Glutathione peroxidase offers a binder an awkward patch of chemistry. The site is built mostly from loops, with oily side chains lying among charges and backbone groups, and covering any polar group means making up for the water it loses.

The target sequence: MASQSNTKSVHDFTVKDARGNDVNLADYKGKVLLLVNVASQCGLTNSNYTELNQLYEKYKGKGLEILAFPCNQFGAQEPGTNEEIVEFACTRFKAEFPIFDKVDVNGDNAAPLYKFLKSSKGGLFGDSIKWNFSKFLVDKDGNVVDRYAPTTSPLSIEKDIKKLLDA

The starting design, a helical minibinder of 67 residues: QTRAELIREVREKLARVRRLIAQGPDRLPEAPETLMQVFDINRDNGLYGLAREFDAVAFALSERGKQ

Predicted complex (target, then binder):
């Protein structure tokens, strides 16, 4: 029996920005999206923020958006408030990409967006988000096309981003 | 498995990842699977006290992969 497939796209979801306002992801139609769960106090923080900034600077004018979702589920390495997290990202790393409301990415209280992302693209080592700085790549139509482990550097994703931008 | 046995297993796997990084590119592709096993153990058992050890190894692997 064929089951009802959930053919949703990322564009079907609404998330909260850092100030608690609704952001309808349909506003990102036509953009290539890189969605990243982030943390301020992780050993991967400096390198990931640096490289995400480099990608964003190079490709934002060509249709890339980077959507950062703070998450405290991995080692309790994102304990601050949204305001502290945004201030830290902006002052320490000069981040220009949007940072959203802190979310859970695993478990019963995972954000609906993350339940969708995980169901759309399983990881090499299972569906759960494994650590801070896991990445999902989304095409212009809102389809989840790839998923990257925490240890995959943002710049190593550049070729895949260019391919989707040129599509 | 006891908590002490889980911590020992995590630390042995992290040491293995460090050795794979040090041995050079022929063995480097083996490291990601081992590191993800550590992550699953930490997540499933709440071993957040080891987060900094995991981070250090994850960072080392990430930096090596840029070469």
């Amino acid at each position: 029996m064929a089951s009802q497939s959930n053919t949703k796209s990322v564009h079907d979801f609404t998330v909260k920005d850092a100030r608690g306002n609704d952001v309808n992801l349909a506003d990102y139609k036509g953009k290539v999206l890189l969605l990243v769960n982030v943390a301020s106090q992780c050993g991967l923080t400096n390198s990931n923020y640096t490289e995400l900034n480099q990608l964003y600077e190079k490709y934002k004018g060509k249709g890339l958006e980077i959507l950062a979702f703070p998450c405290n589920q991995f080692g309790a390495q994102e304990p601050g408030t949204n305001e502290e997290i945004v201030e830290f990202a902006c002052t320490r790393f000069k981040a220009e990409f949007p940072i959203f409301d802190k979310v859970d990415v695993n478990g019963d209280n995972a954000a609906p967006l993350y339940k969708f992302l995980k169901s759309s693209k399983g990881g090499l080592f299972g569906d759960s988000i494994k650590w801070n700085f896991s990445k999902f790549l989304v095409d212009k139509d809102g389809n989840v096309v790839d998923r990257y482990a925490p240890t995959t550097s943002p710049l190593s994703i550049e070729k895949d981003i260019k391919k989707l931008l040129d599509a | 498995q006891t908590r002490a046995e889980l911590i020992r297993e995590v630390r042995e796997k992290l040491a293995r990842v460090r050795r794979l990084i040090a041995q050079g590119p022929d063995r480097l592709p083996e490291a990601p699977e081992t590191l993800m096993q550590v992550f699953d153990i930490n997540r499933d058992n709440g071993l957040y006290g080891l987060a900094r050890e995991f981070d250090a190894v994850a960072f080392a692997l990430s930096e090596r992969g840029k070469q």

Every structure and binding outcome here is computed, not measured. The binder faces the target with its second and third helices, and each design is compared with the incumbent, the best one so far.

Would the F54E design bind the target less well than the starting one?

Prediction: Yes, less well. F54, on the binder's third helix, rests against the target's W131. With glutamate there, the complex cannot be modelled reliably. Trading an aromatic ring for a negative charge probably removes a useful hydrophobic contact, and F54 stays.

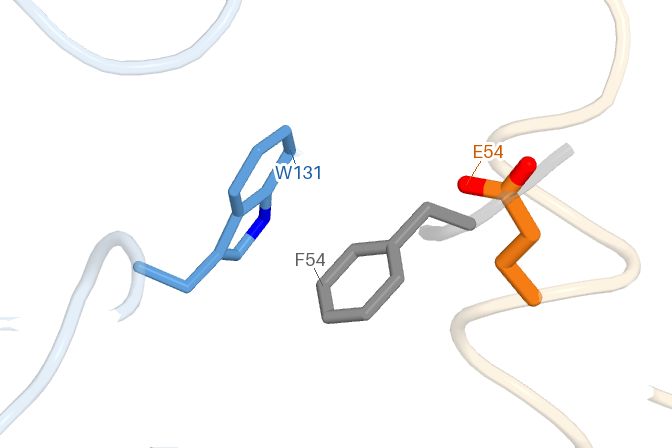
F54E beside target W131, with the old side chain in gray, the new one in orange and the target in blue. Here and below, any dashes link polar atoms that lie close in one sampled model; the discussion ignores those that don't recur across predictions.

Does binding survive D55M intact?

Prediction: No, it weakens sharply. D55, also on helix 3, lies against the target's C42 and G43 and hydrogen-bonds to Q77, W131 and the G43 backbone. The methionine design finds no dependable placement, plausibly because its largely nonpolar side chain cannot reproduce that network.

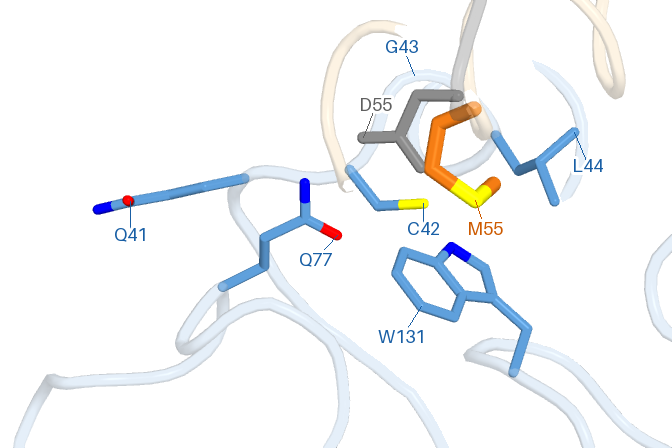
D55M laid onto the earlier design's pose, among target Q41, C42, G43, L44, Q77 and W131.

Might the P32Q design be expected to bind more poorly?

Prediction: No; it should bind better. Proline at this helix 2 position contacts the target's F125, while glutamine makes a hydrogen bond to target T151. That bond may explain the gain, though removing a proline could also steady the helix. Q32 is carried forward.

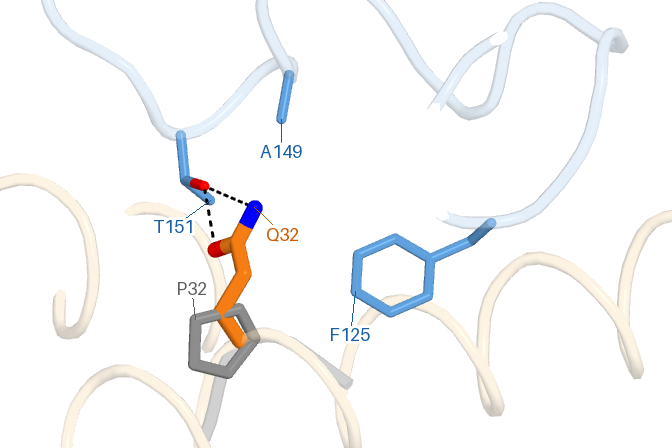
P32Q with target F125, A149 and T151.

If A51V were made, would you call the result a stronger or weaker binder?

Prediction: Weaker. A51 on helix 3 sits against the target's W131. Valine keeps that contact and reaches Q77 too, but binder F59 loses touch with target L44. The branched side chain may be nudging the helix out of place, so alanine stays.

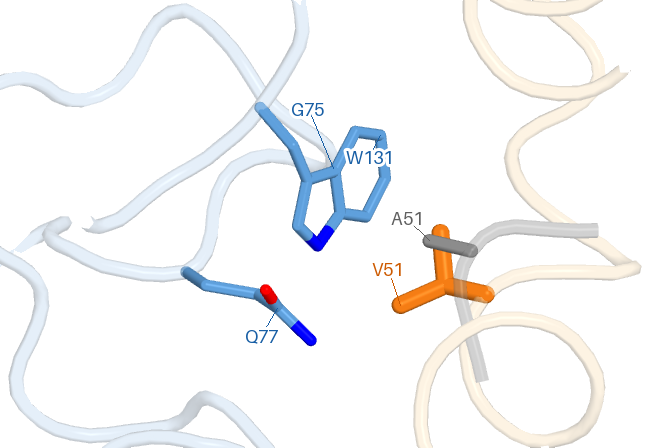
A51V with target G75, Q77 and W131.

Would the L61Y design bind less well than the incumbent?

Prediction: Yes, less well. Either side chain meets the target's T151 from helix 3. With tyrosine, binder F39 and D40 gain contacts with target P150 and K130, but Q32 loses its bond to T151 and F59 leaves target L44. The larger ring seems to shift the fit unfavorably, and L61 is kept.

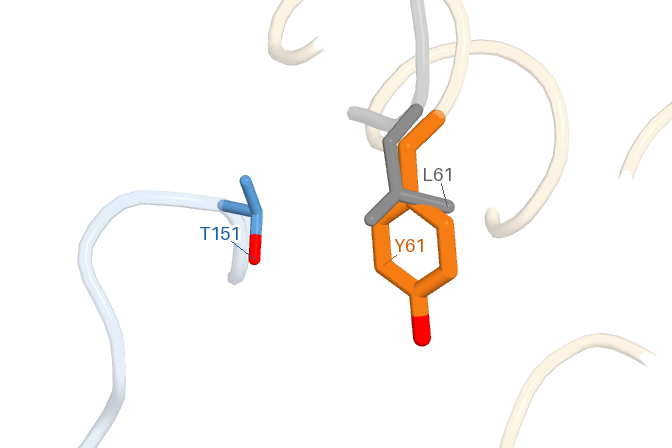
L61Y beside target T151.

Does binding come through L35D intact?

Prediction: No, it weakens. Position 35 on helix 2 only grazes the target's T151, before and after, yet the hydrogen bond from binder Q32 to T151 disappears. Aspartate is charged and a poorer helix former than leucine, so it may unsettle this stretch. The change is dropped.

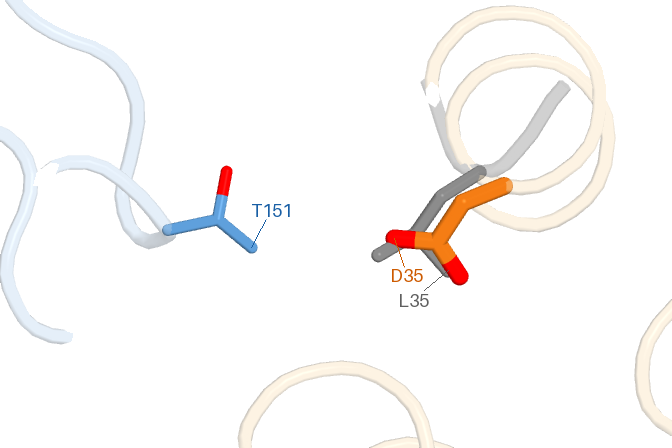
L35D beside target T151.

Might F39Y be expected to make binding poorer?

Prediction: Yes, much poorer. F39 on helix 2 nestles against the target's K130 and W131. Tyrosine adds only a hydroxyl, but leaves the binder's placement uncertain. Perhaps that spot has neither room nor a hydrogen-bonding partner for it.

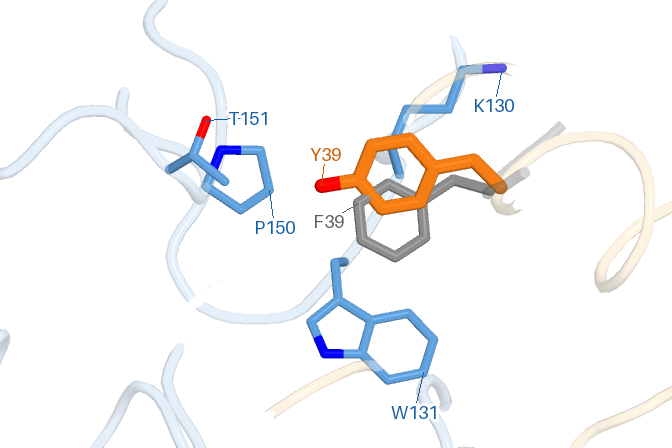
F39Y with target K130, W131, P150 and T151.

Would you call the D55I design a stronger or weaker binder?

Prediction: Far weaker. Isoleucine's side chain cannot make aspartate's hydrogen bonds to the target's G43, Q77 and W131, and no convincing complex emerges. Together with methionine, this suggests that hydrophobic bulk cannot stand in for those polar contacts.

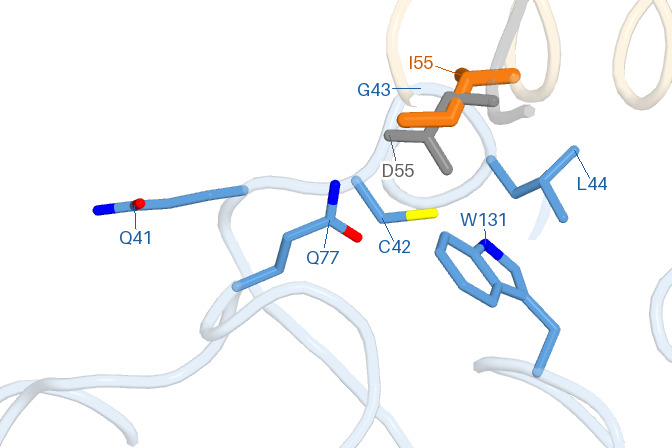
D55I among target Q41, C42, G43, L44, Q77 and W131.

Would the E63A design bind less well than the incumbent?

Prediction: Yes, less well. E63 on helix 3 has no consistent contact with the target, yet the alanine design cannot be placed with confidence. The contacts do not explain this result, and E63 remains.

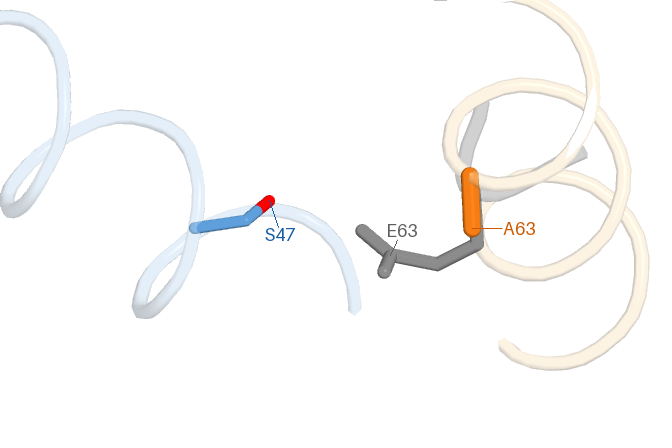
E63A with target S47.

Does binding survive F59L intact?

Prediction: Yes, and it improves. Both side chains lean on the target's L44 from helix 3, so the contacts alone offer no reason. The smaller, more flexible leucine may simply fit this hydrophobic neighbor more comfortably. L59 joins Q32 in the incumbent.

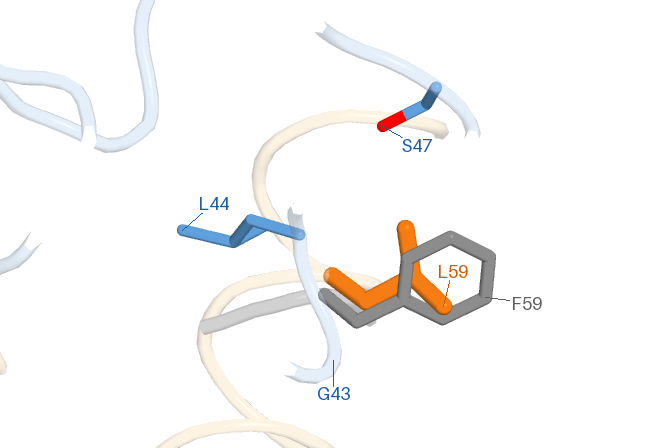
F59L with target G43, L44 and S47.

Might the G65M design be expected to bind more poorly?

Prediction: No; it should bind better. Glycine, near the end of helix 3, has no lasting target contact. Methionine just brushes the target's T151, while binder R43 gains a contact with target S128. Since glycine favors helices poorly, a steadier helix may matter more than either contact. M65 is carried forward.

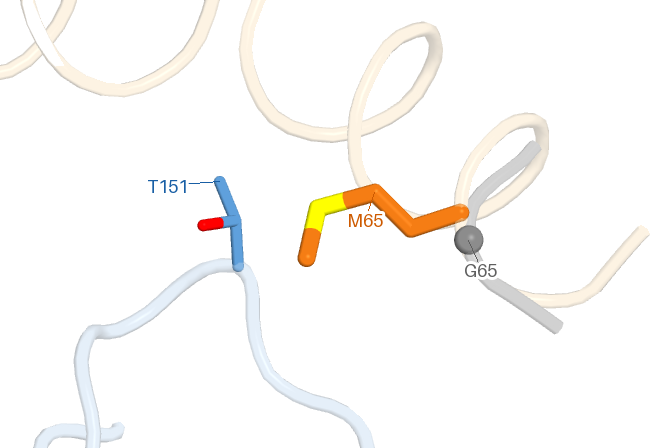
G65M beside target T151.

If E63L were made, would the binder be stronger or weaker?

Prediction: Neither; comparable to before. In the current incumbent, E63 skims the target's S47, and leucine makes no persistent contact at all. The charge therefore looks dispensable, despite the earlier result with alanine. The incumbent is unchanged.

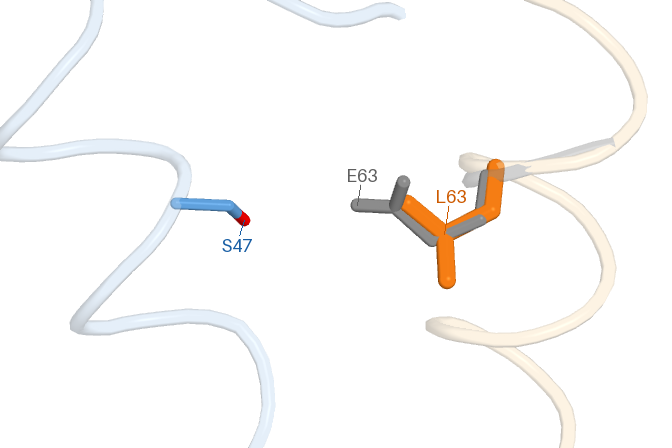
E63L with target S47.

Would the N42V design bind less well than the incumbent?

Prediction: Yes, far less well. On helix 2, valine turns asparagine's glancing contact with target W131 into a firm one. Binder F39 gains target P150, and binder R43 gains F74 and a bond to the K130 backbone while easing off S128. Meanwhile, binder A51 and D55 lose their contacts with W131 and C42, respectively. The new contacts may come at the expense of seating helix 3.

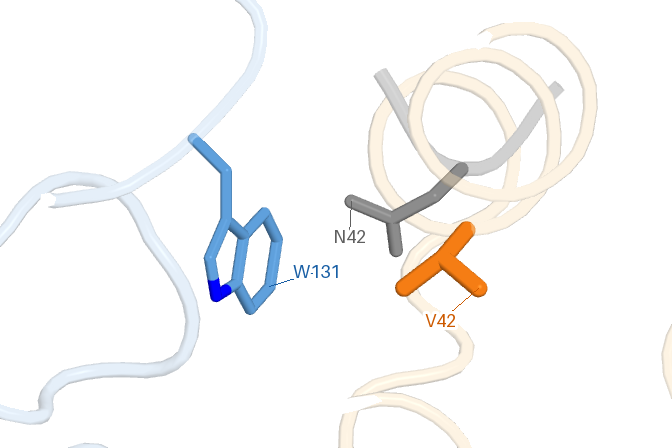
N42V beside target W131.

Does binding come through R43I intact?

Prediction: Yes, and it improves. R43 on helix 2 touches and hydrogen-bonds to the target's S128, but also holds a positive charge near target K130. Isoleucine gives up S128 and lies against K130 itself. Relief from repulsion, plus contact with lysine's hydrocarbon stem, probably outweighs the lost bond. I43 enters the incumbent.

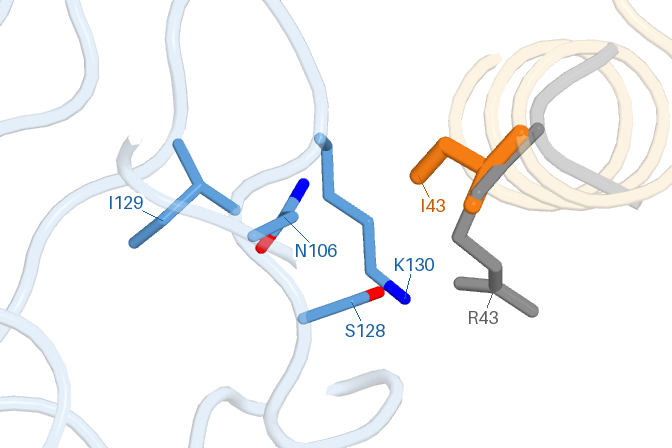
R43I with target N106, S128, I129 and K130.

Might F39V be expected to make binding poorer?

Prediction: Yes, much poorer. Valine still reaches the target's K130 and W131, but binder M36 loses target A149 and P150, and binder D40 no longer presses against K130. With tyrosine also faring badly, the site appears to favor phenylalanine's particular size and nonpolar ring.

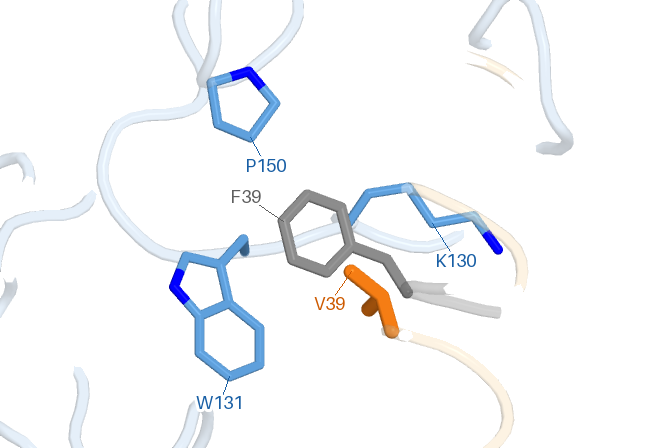
F39V with target K130, W131 and P150.

Would you call the L59S design a stronger or weaker binder?

Prediction: Weaker. Serine exchanges leucine's contact with the target's L44 for a hydrogen bond to the backbone of target G43. Water competes for such bonds, so this one probably cannot repay the lost hydrophobic contact. L59 stays.

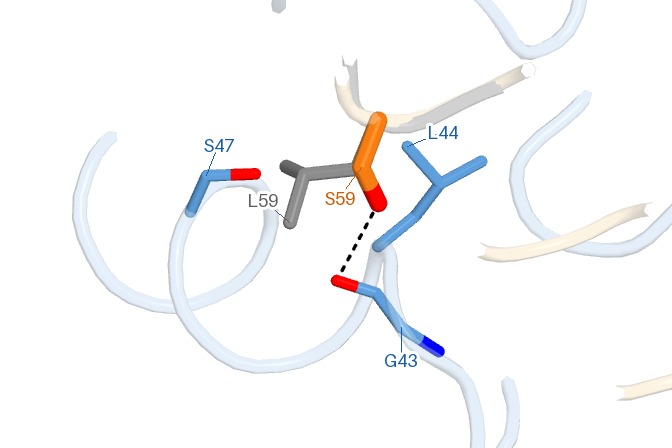
L59S with target G43, L44 and S47.

The best design overall is P32Q/R43I/F59L/G65M. It is predicted to bind far better than the start, with a confidently modelled interface.

Its sequence: QTRAELIREVREKLARVRRLIAQGPDRLPEAQETLMQVFDINIDNGLYGLAREFDAVALALSERMKQ

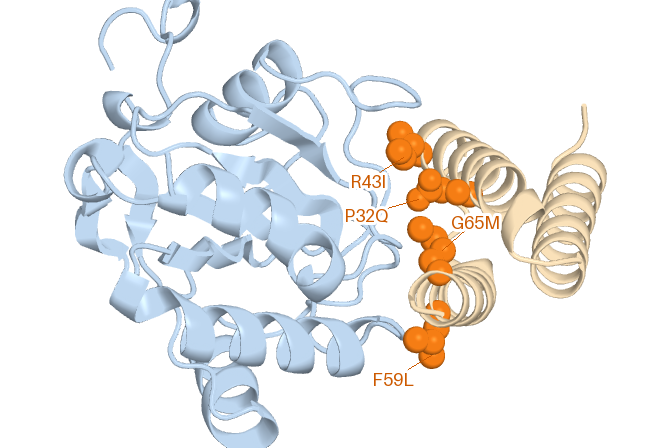
The final complex, with the target in pale blue, the binder in pale orange and the changed side chains as orange spheres.

The predictions favor a binder organized around the target's W131. Binder F39 and F54 supply nonpolar rings there, A51 stays small, and D55 hydrogen-bonds to target W131, Q77 and the G43 backbone. Nearby, the binder's lightly touching N42 is much preferred to valine.

Around that center, they favor isoleucine at binder position 43 against target K130, which also forms a salt bridge with binder D40. Leucine suits position 59 against target L44, and glutamine at 32 offers a hydrogen bond to target T151. Leucines at 35 and 61 and methionine at 65 are the preferred residues tried near that same threonine.

The changes to avoid, by these predictions, are a hydrophobic replacement for D55, a negative charge at 35 or 54, extra bulk at 51 or 61, and a smaller or more polar side chain at 39. A hydrogen bond also looks like a poor bargain when it costs the contact with target L44 or brings a positive charge close to target K130.